The starting design was a 113-residue nanobody directed at a SufE family protein from an unclassified Hoeflea. All structures and binding effects described here were predicted by computation, and none was measured in a laboratory.

Target sequence: MSKLQTIIDDFEYLDDWEDRYRYLIEIGKALPEMPKSEQIDENKVKGCASQVWLVAETKPGDPGDPVMIYRGDSDAHIVRGLVAIVLAATSGEKASAVENLDETALMSRLGLGEHLSTQRANGLRSMVMRIKAHAAAARAAA

Starting nanobody: DVQLQASGGGSVQAGGSLRLSCVASQNLAEDVLMGWYRQVPGSQRERVALIVDDITQYAGSVEGRFTISRDNAKNSIYLQMNNLKPEDSAVYYCRAFLEGEYWGQGTQVTVSS

Structure prediction before any mutation:
């Protein structure tokens, strides 16, 4: 079972608003800290109210379709949880699959609209846009 | 460690109002989930109200009568309780989720008919 499917299953199992919010915080705690040397403006995601950093790398994959590897971090607890979710959906996937991620469907499946302010939801959308841009660039360079 | 100090309880007649305060020992980020719970002896603690960012949630029994709010400059949350009823009598506790769970010591609210 994928990391993403595990997260989806856990959210569906948790039927209380408070428990789901606590789960978001807990998965954010498990997100590896990004070294301070990588917490720089070049890696910063624009459009997020809190500070969010993303680093993208590629591994060989199918011709013209490399595998994306992402790492991320944030200075806000709930945003670290959002980063963890997005990475579970994208890291280790082919760049073409990353470009086709339907972040609206993902948020809906997890019921995140009730747990996130408009500001946090917009930040998640910005993270996904940045991740897709990395994937598109990786495909173009392949 | 975070320490939470709840205050503002007291005795009031039905229909009256009280405002509870909960002060944290340190500055808490807006994405820290905080709330008020209450307990009558012999019962489980009951969730009353939650606040995180600009989102609030209320127990159905208090919706429309109670208002939770946050003042980040004072590291505090509040519970404004209006139109109090005898069944609102309980010890009220504030709670925060940060690196772990933290509870304030309770403050007694007693509503007489």

Numbering runs sequentially along each chain, without an antibody scheme. The nanobody sat on a largely helical surface, with its Leu33, Leu50, Val52, Ile55 and Gln57 gathered around target Trp17. Its Tyr37, Arg47 and Arg95 made polar contacts with target Glu18, and its Asp31 hydrogen-bonded to the backbone of target His77 and Ile78. Binder Asp53 and Glu101 formed salt bridges with target Arg120 and Arg22, respectively. Each candidate altered the nanobody and was compared with its parent, the best design at that point.

## Candidate 1

All told, the variant with tyrosine in place of both Ala29 and Ile55 was predicted to bind more weakly. Ala29 in CDR1 had no stable contact, while Ile55 in CDR2 lay against target Trp17 and Leu116. A larger ring may have crowded that patch, but the candidate could not be placed reliably on the target.

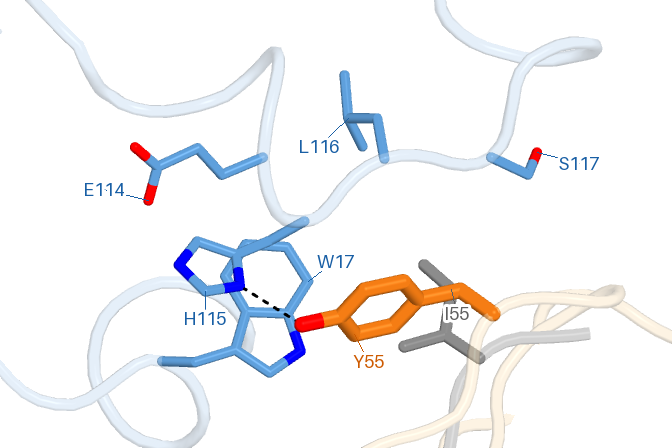
Tyrosine in place of Ile55 near target Trp17 and Leu116, with the old side chain gray, the new one orange and target residues blue. Each close-up shows one of several predicted models, with close polar atoms joined by dashes; the text follows the consensus of the predictions, so the two can differ.

## Candidate 2

Tyrosine in place of Leu50, with isoleucine in place of Gln57, lowered predicted affinity. Both original CDR2 residues touched target Trp17, and Leu50 also met target Glu18. No dependable complex emerged, so a poorer fit around the tryptophan was only a possibility.

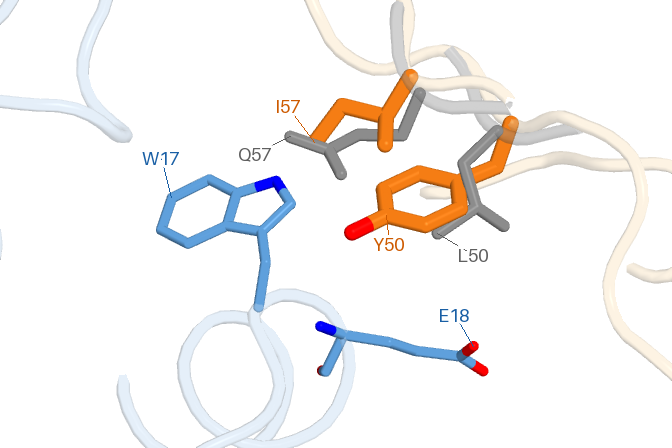
Tyrosine in place of Leu50 and isoleucine in place of Gln57, beside target Trp17 and Glu18.

## Candidate 3

With asparagine in place of Asp53 and leucine in place of Phe97, the nanobody was expected to bind less avidly than the parent. Asp53 in CDR2 had paired with target Arg120, and Phe97 in CDR3 had rested on target Arg22. Losing the negative charge was a plausible cause, although the new arrangement was uncertain.

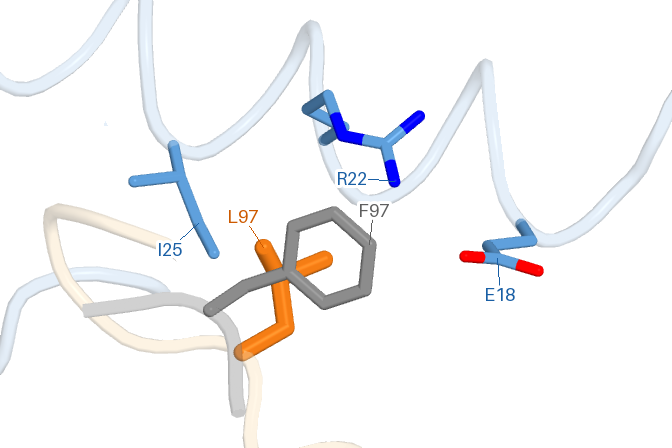
Leucine in place of Phe97, with target Glu18, Arg22 and Ile25.

## Candidate 4

For modelled binding, valine in place of Ala29 with asparagine in place of Val32 was harmful. Neither original residue held a lasting target contact, and the candidate's position was unresolved, so contacts did not explain the loss.

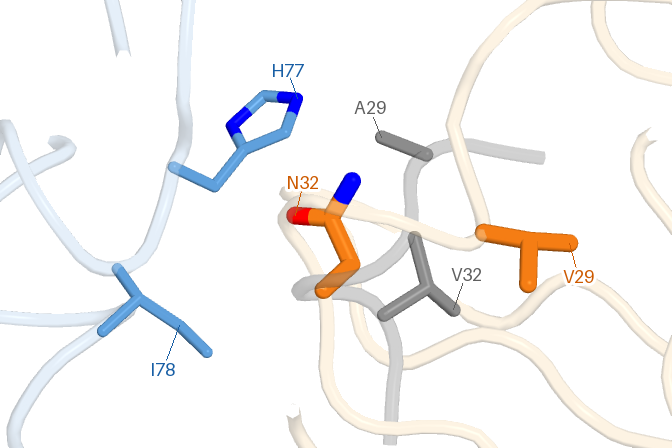
Valine in place of Ala29 and asparagine in place of Val32, with target His77 and Ile78.

## Candidate 5

The computed effect of tryptophan in place of Asp53 and phenylalanine in place of Gln57 was to weaken binding. Large aromatics replaced the polar partners of target Arg120 and Trp17. No clear binding geometry resulted, but tryptophan could not have preserved the salt bridge.

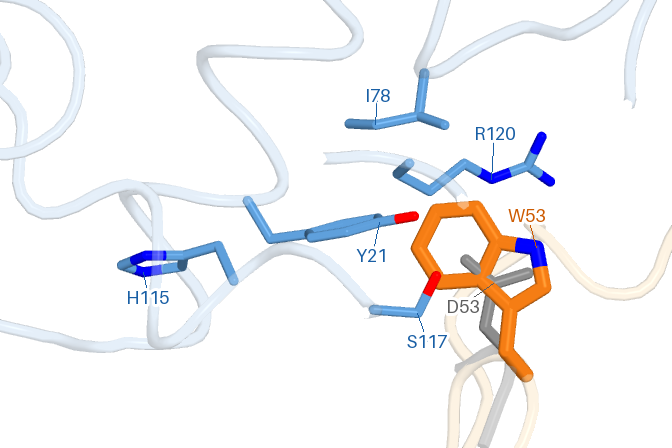
Tryptophan in place of Asp53, overlaid on the parent's pose near target Tyr21, Ser117 and Arg120.

## Candidate 6

Prediction placed the variant with tryptophan in place of Leu50 and asparagine in place of Asp54 below the parent. Leu50 had fitted against target Trp17 and Glu18, whereas Asp54 only grazed target Ser117. The complex was again uncertain, though this result and candidate 2 suggested little room for a ring at position 50. The starting design remained the parent.

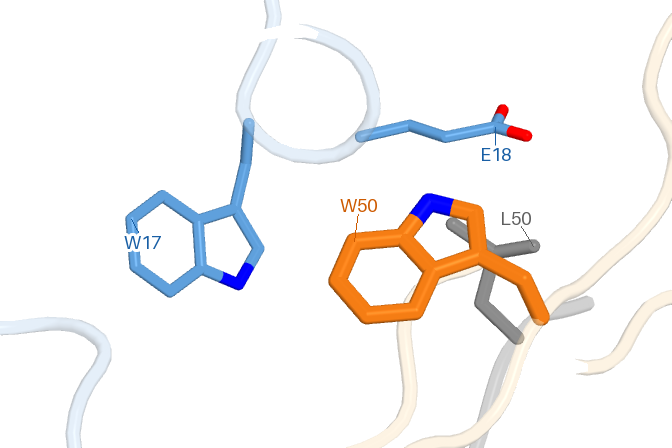
Tryptophan in place of Leu50, beside target Trp17 and Glu18.

## Candidate 7

Overall, the variant with methionine in place of Leu33 and histidine in place of Gly100 was predicted to bind more strongly. Met33 in CDR1 kept the packing against target Trp17, Glu18 and Tyr21 and added a backbone hydrogen bond to that tyrosine. In CDR3, Gly100 had brushed target Lys29, while His100 found no regular partner. Binder Ile55 gained contact with target Ser117, and binder Glu99 lost its backbone hydrogen bond to target Lys29. Flexible methionine may have settled better among the aromatics, but its effect was not isolated. Both changes were carried forward.

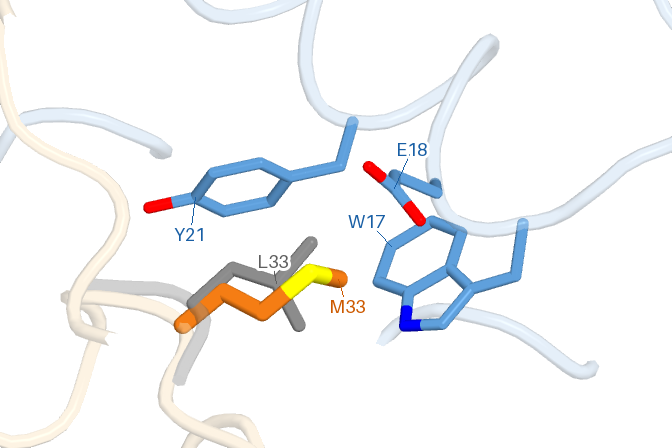
Methionine in place of Leu33, with target Trp17, Glu18 and Tyr21.

## Candidate 8

Glutamate in place of Asp31, with valine in place of Ile55, raised predicted affinity greatly. Glu31 in CDR1 preserved the hydrogen bonds to target Tyr21, His77 and Ile78 and now reached target Ala76. Val55 lay against target His115 and Ser117, where isoleucine had met Leu116 and Ser117.

Binder Asp53 gained packing and a hydrogen bond with target Ser117, and binder Leu98 met target Ile25. The nanobody gave up its Met33 hydrogen bond, its Glu101 salt bridge and contact between Phe97 and target Glu18. The longer acid and smaller hydrophobic residue may together have seated the loops better. This candidate became the parent.

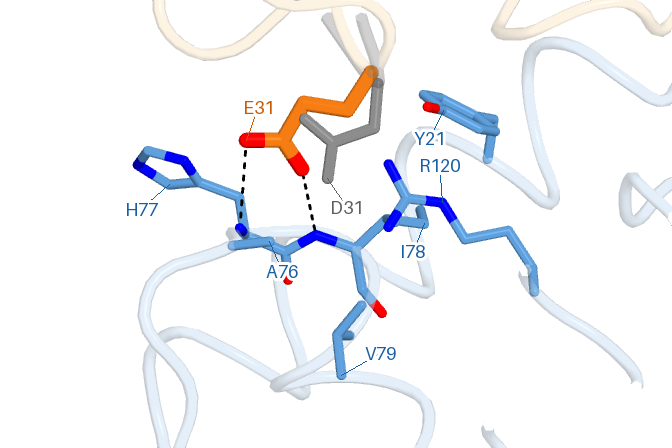
Glutamate in place of Asp31, with target Tyr21, Ala76, His77 and Ile78.

## Candidate 9

The variant with isoleucine in place of Leu50 and phenylalanine in place of Arg95 was expected to bind less avidly than the parent. Packing at position 50 shifted from target Trp17 to Glu18. Arg95 in CDR3 had formed a salt bridge with that glutamate, which phenylalanine scarcely reached. Binder Met33 also lost contact with target Trp17. The missing charge pair and thinner cover of the tryptophan probably outweighed contacts gained elsewhere.

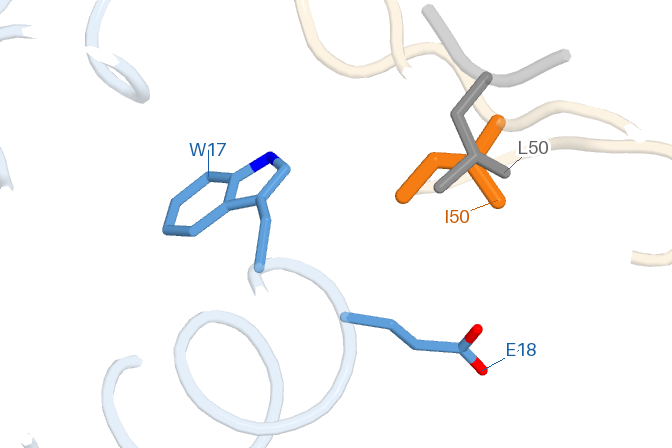
Isoleucine in place of Leu50, beside target Trp17 and Glu18.

## Candidate 10

For predicted binding, threonine in place of Asp53 with tryptophan in place of Arg95 was severely harmful. The original residues had formed salt bridges with target Arg120 and Glu18. Removing both charges may explain why no convincing complex was found.

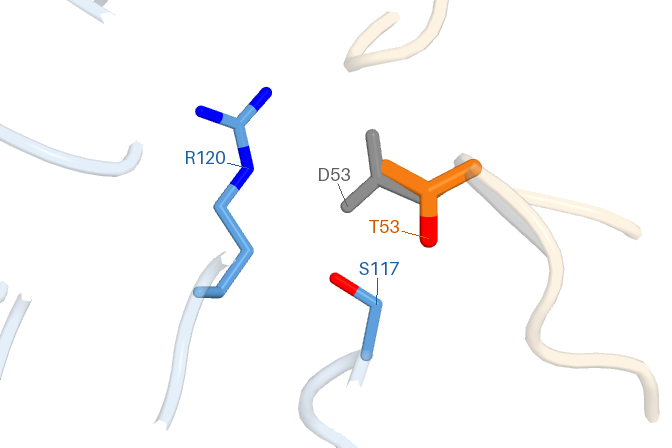
Threonine in place of Asp53, overlaid on the parent's pose near target Ser117 and Arg120.

## Candidate 11

The modelled effect of leucine in place of Val52 and proline in place of Val55 was to weaken binding sharply. Val52 had contacted target Trp17 and Tyr21, and Val55 target His115 and Ser117. Proline restricts the backbone and may have distorted CDR2, but no trustworthy structure was available to confirm this.

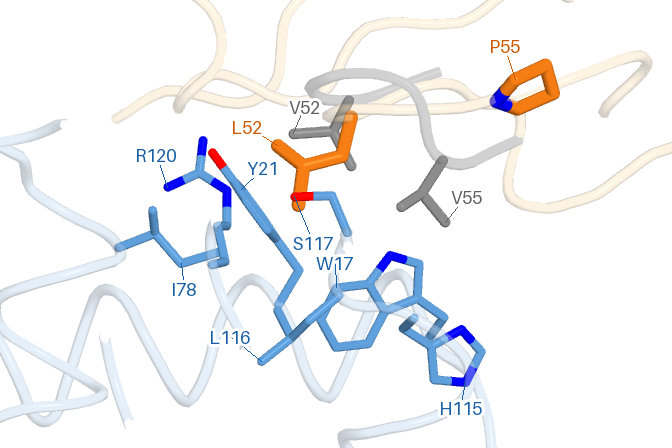
Leucine in place of Val52 and proline in place of Val55, with target Trp17, Tyr21, His115 and Ser117.

## Candidate 12

Computation placed the variant with alanine in place of Val32 and leucine in place of Glu99 about level with the parent. Position 32 still lacked a stable contact. Leu99 in CDR3 kept the packing against target His77 without glutamate's hydrogen bond, suggesting that this bond was dispensable. Binder Glu31 also lost a hydrogen bond to that histidine, and binder Val55 left target His115. Neither change was kept.

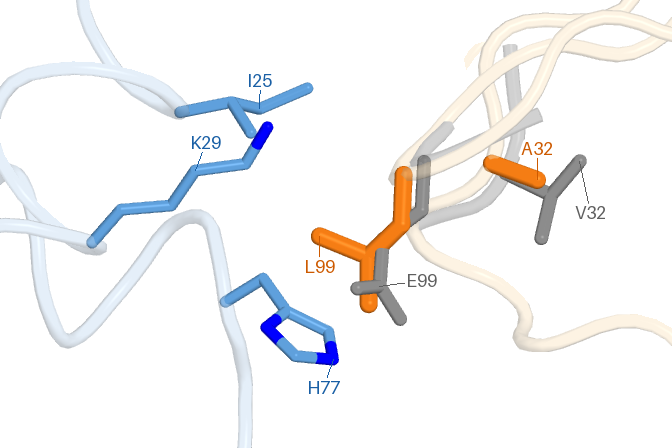
Leucine in place of Glu99 and alanine in place of Val32, with target Ile25, Lys29 and His77.

## Candidate 13

On balance, the variant with leucine in place of Val52 and phenylalanine in place of Asp53 was predicted to bind more weakly. Leu52 retained contact with target Trp17 and Tyr21. Phe53 leaned on target Arg120 but lost the salt bridge and the hydrogen bond to target Ser117, so packing alone seemed a poor substitute for the acid.

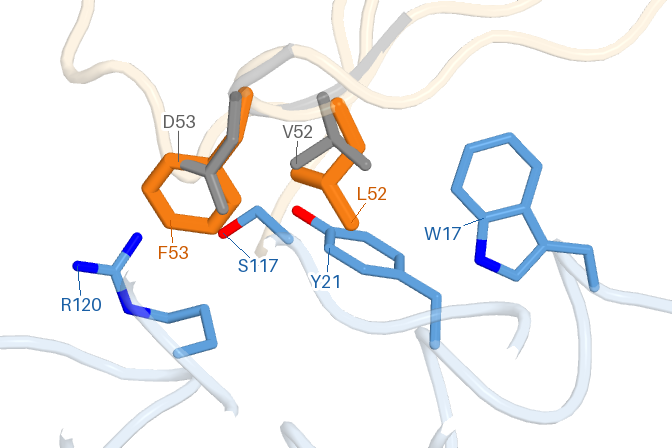
Phenylalanine in place of Asp53 and leucine in place of Val52, with target Trp17, Tyr21, Ser117 and Arg120.

## Candidate 14

Glutamate in place of Asp53, with isoleucine in place of Val55, lowered computed affinity. Glu53 kept both polar interactions but no longer packed against target Ser117. Ile55 exchanged target His115 for Trp17 and Leu116. Since charge was conserved, the added size at one or both positions was the likelier cause.

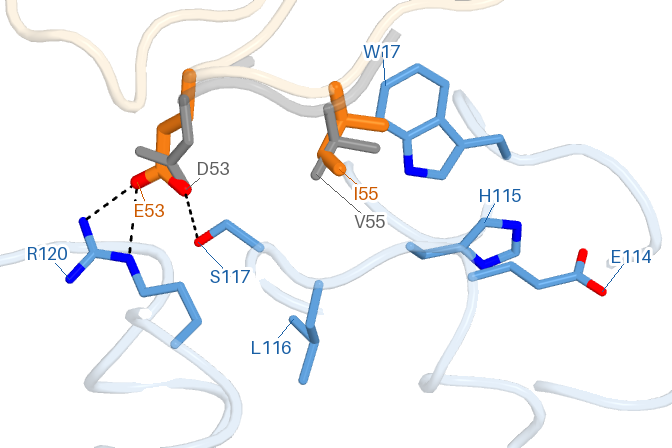
Glutamate in place of Asp53 and isoleucine in place of Val55, with target Trp17, His115, Leu116, Ser117 and Arg120.

## Candidate 15

With leucine in place of both Phe97 and Glu99, the nanobody was expected to bind far more avidly than the parent. Phe97 had touched target Arg22 and Ile25, whereas Leu97 nestled against target Glu18, Tyr21 and Arg22 and made a backbone hydrogen bond to the tyrosine. Leu99 gave up the hydrogen bond to target His77 but packed against both it and target Lys29.

The binder's Met33 hydrogen bond and Glu101 salt bridge returned, although Glu101 neared the like-charged target Glu18 and binder Asp53 lost its hydrogen bond to target Ser117. Each leucine had appeared earlier in a pair that brought no gain, so their value probably depended on the accompanying residues. Both were kept.

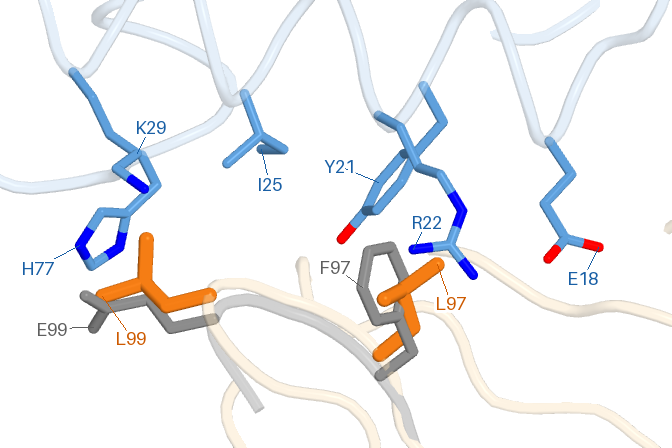
Leucine in place of Phe97 and Glu99, with target Glu18, Tyr21, Arg22, Lys29 and His77.

## The final design and the target's preferences

Candidate 15 was the best design, with predicted binding far stronger than at the start. It carried Glu31, Met33, Val55, Leu97, Leu99 and His100.

Final nanobody: DVQLQASGGGSVQAGGSLRLSCVASQNLAEEVMMGWYRQVPGSQRERVALIVDDVTQYAGSVEGRFTISRDNAKNSIYLQMNNLKPEDSAVYYCRALLLHEYWGQGTQVTVSS

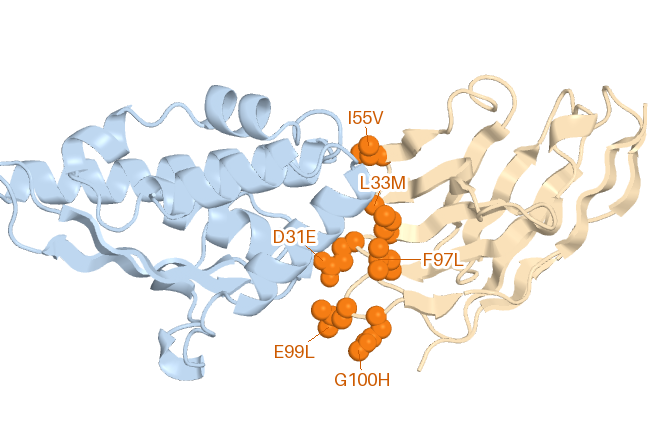
The final complex, with the target pale blue, the binder pale orange and the changed side chains as orange spheres.

The predictions favored aliphatic packing flanked by matched charges, although paired changes left individual contributions uncertain. Binder Met33, Val52 and Leu97 covered the target patch around Trp17 and Tyr21, and binder Leu98 and Leu99 extended the packing to target Ile25, Lys29 and His77. The favored polar anchors were glutamate at binder position 31 for the target backbone at His77 and Ile78, aspartate at 53 for target Arg120, and arginines at 47 and 95 for target Glu18. Compact valine suited binder position 55.

The predictions disfavored candidates that removed the charge at binder position 53 or 95, replaced Leu50, enlarged positions 53 and 55 together, or put tyrosine or proline at 55.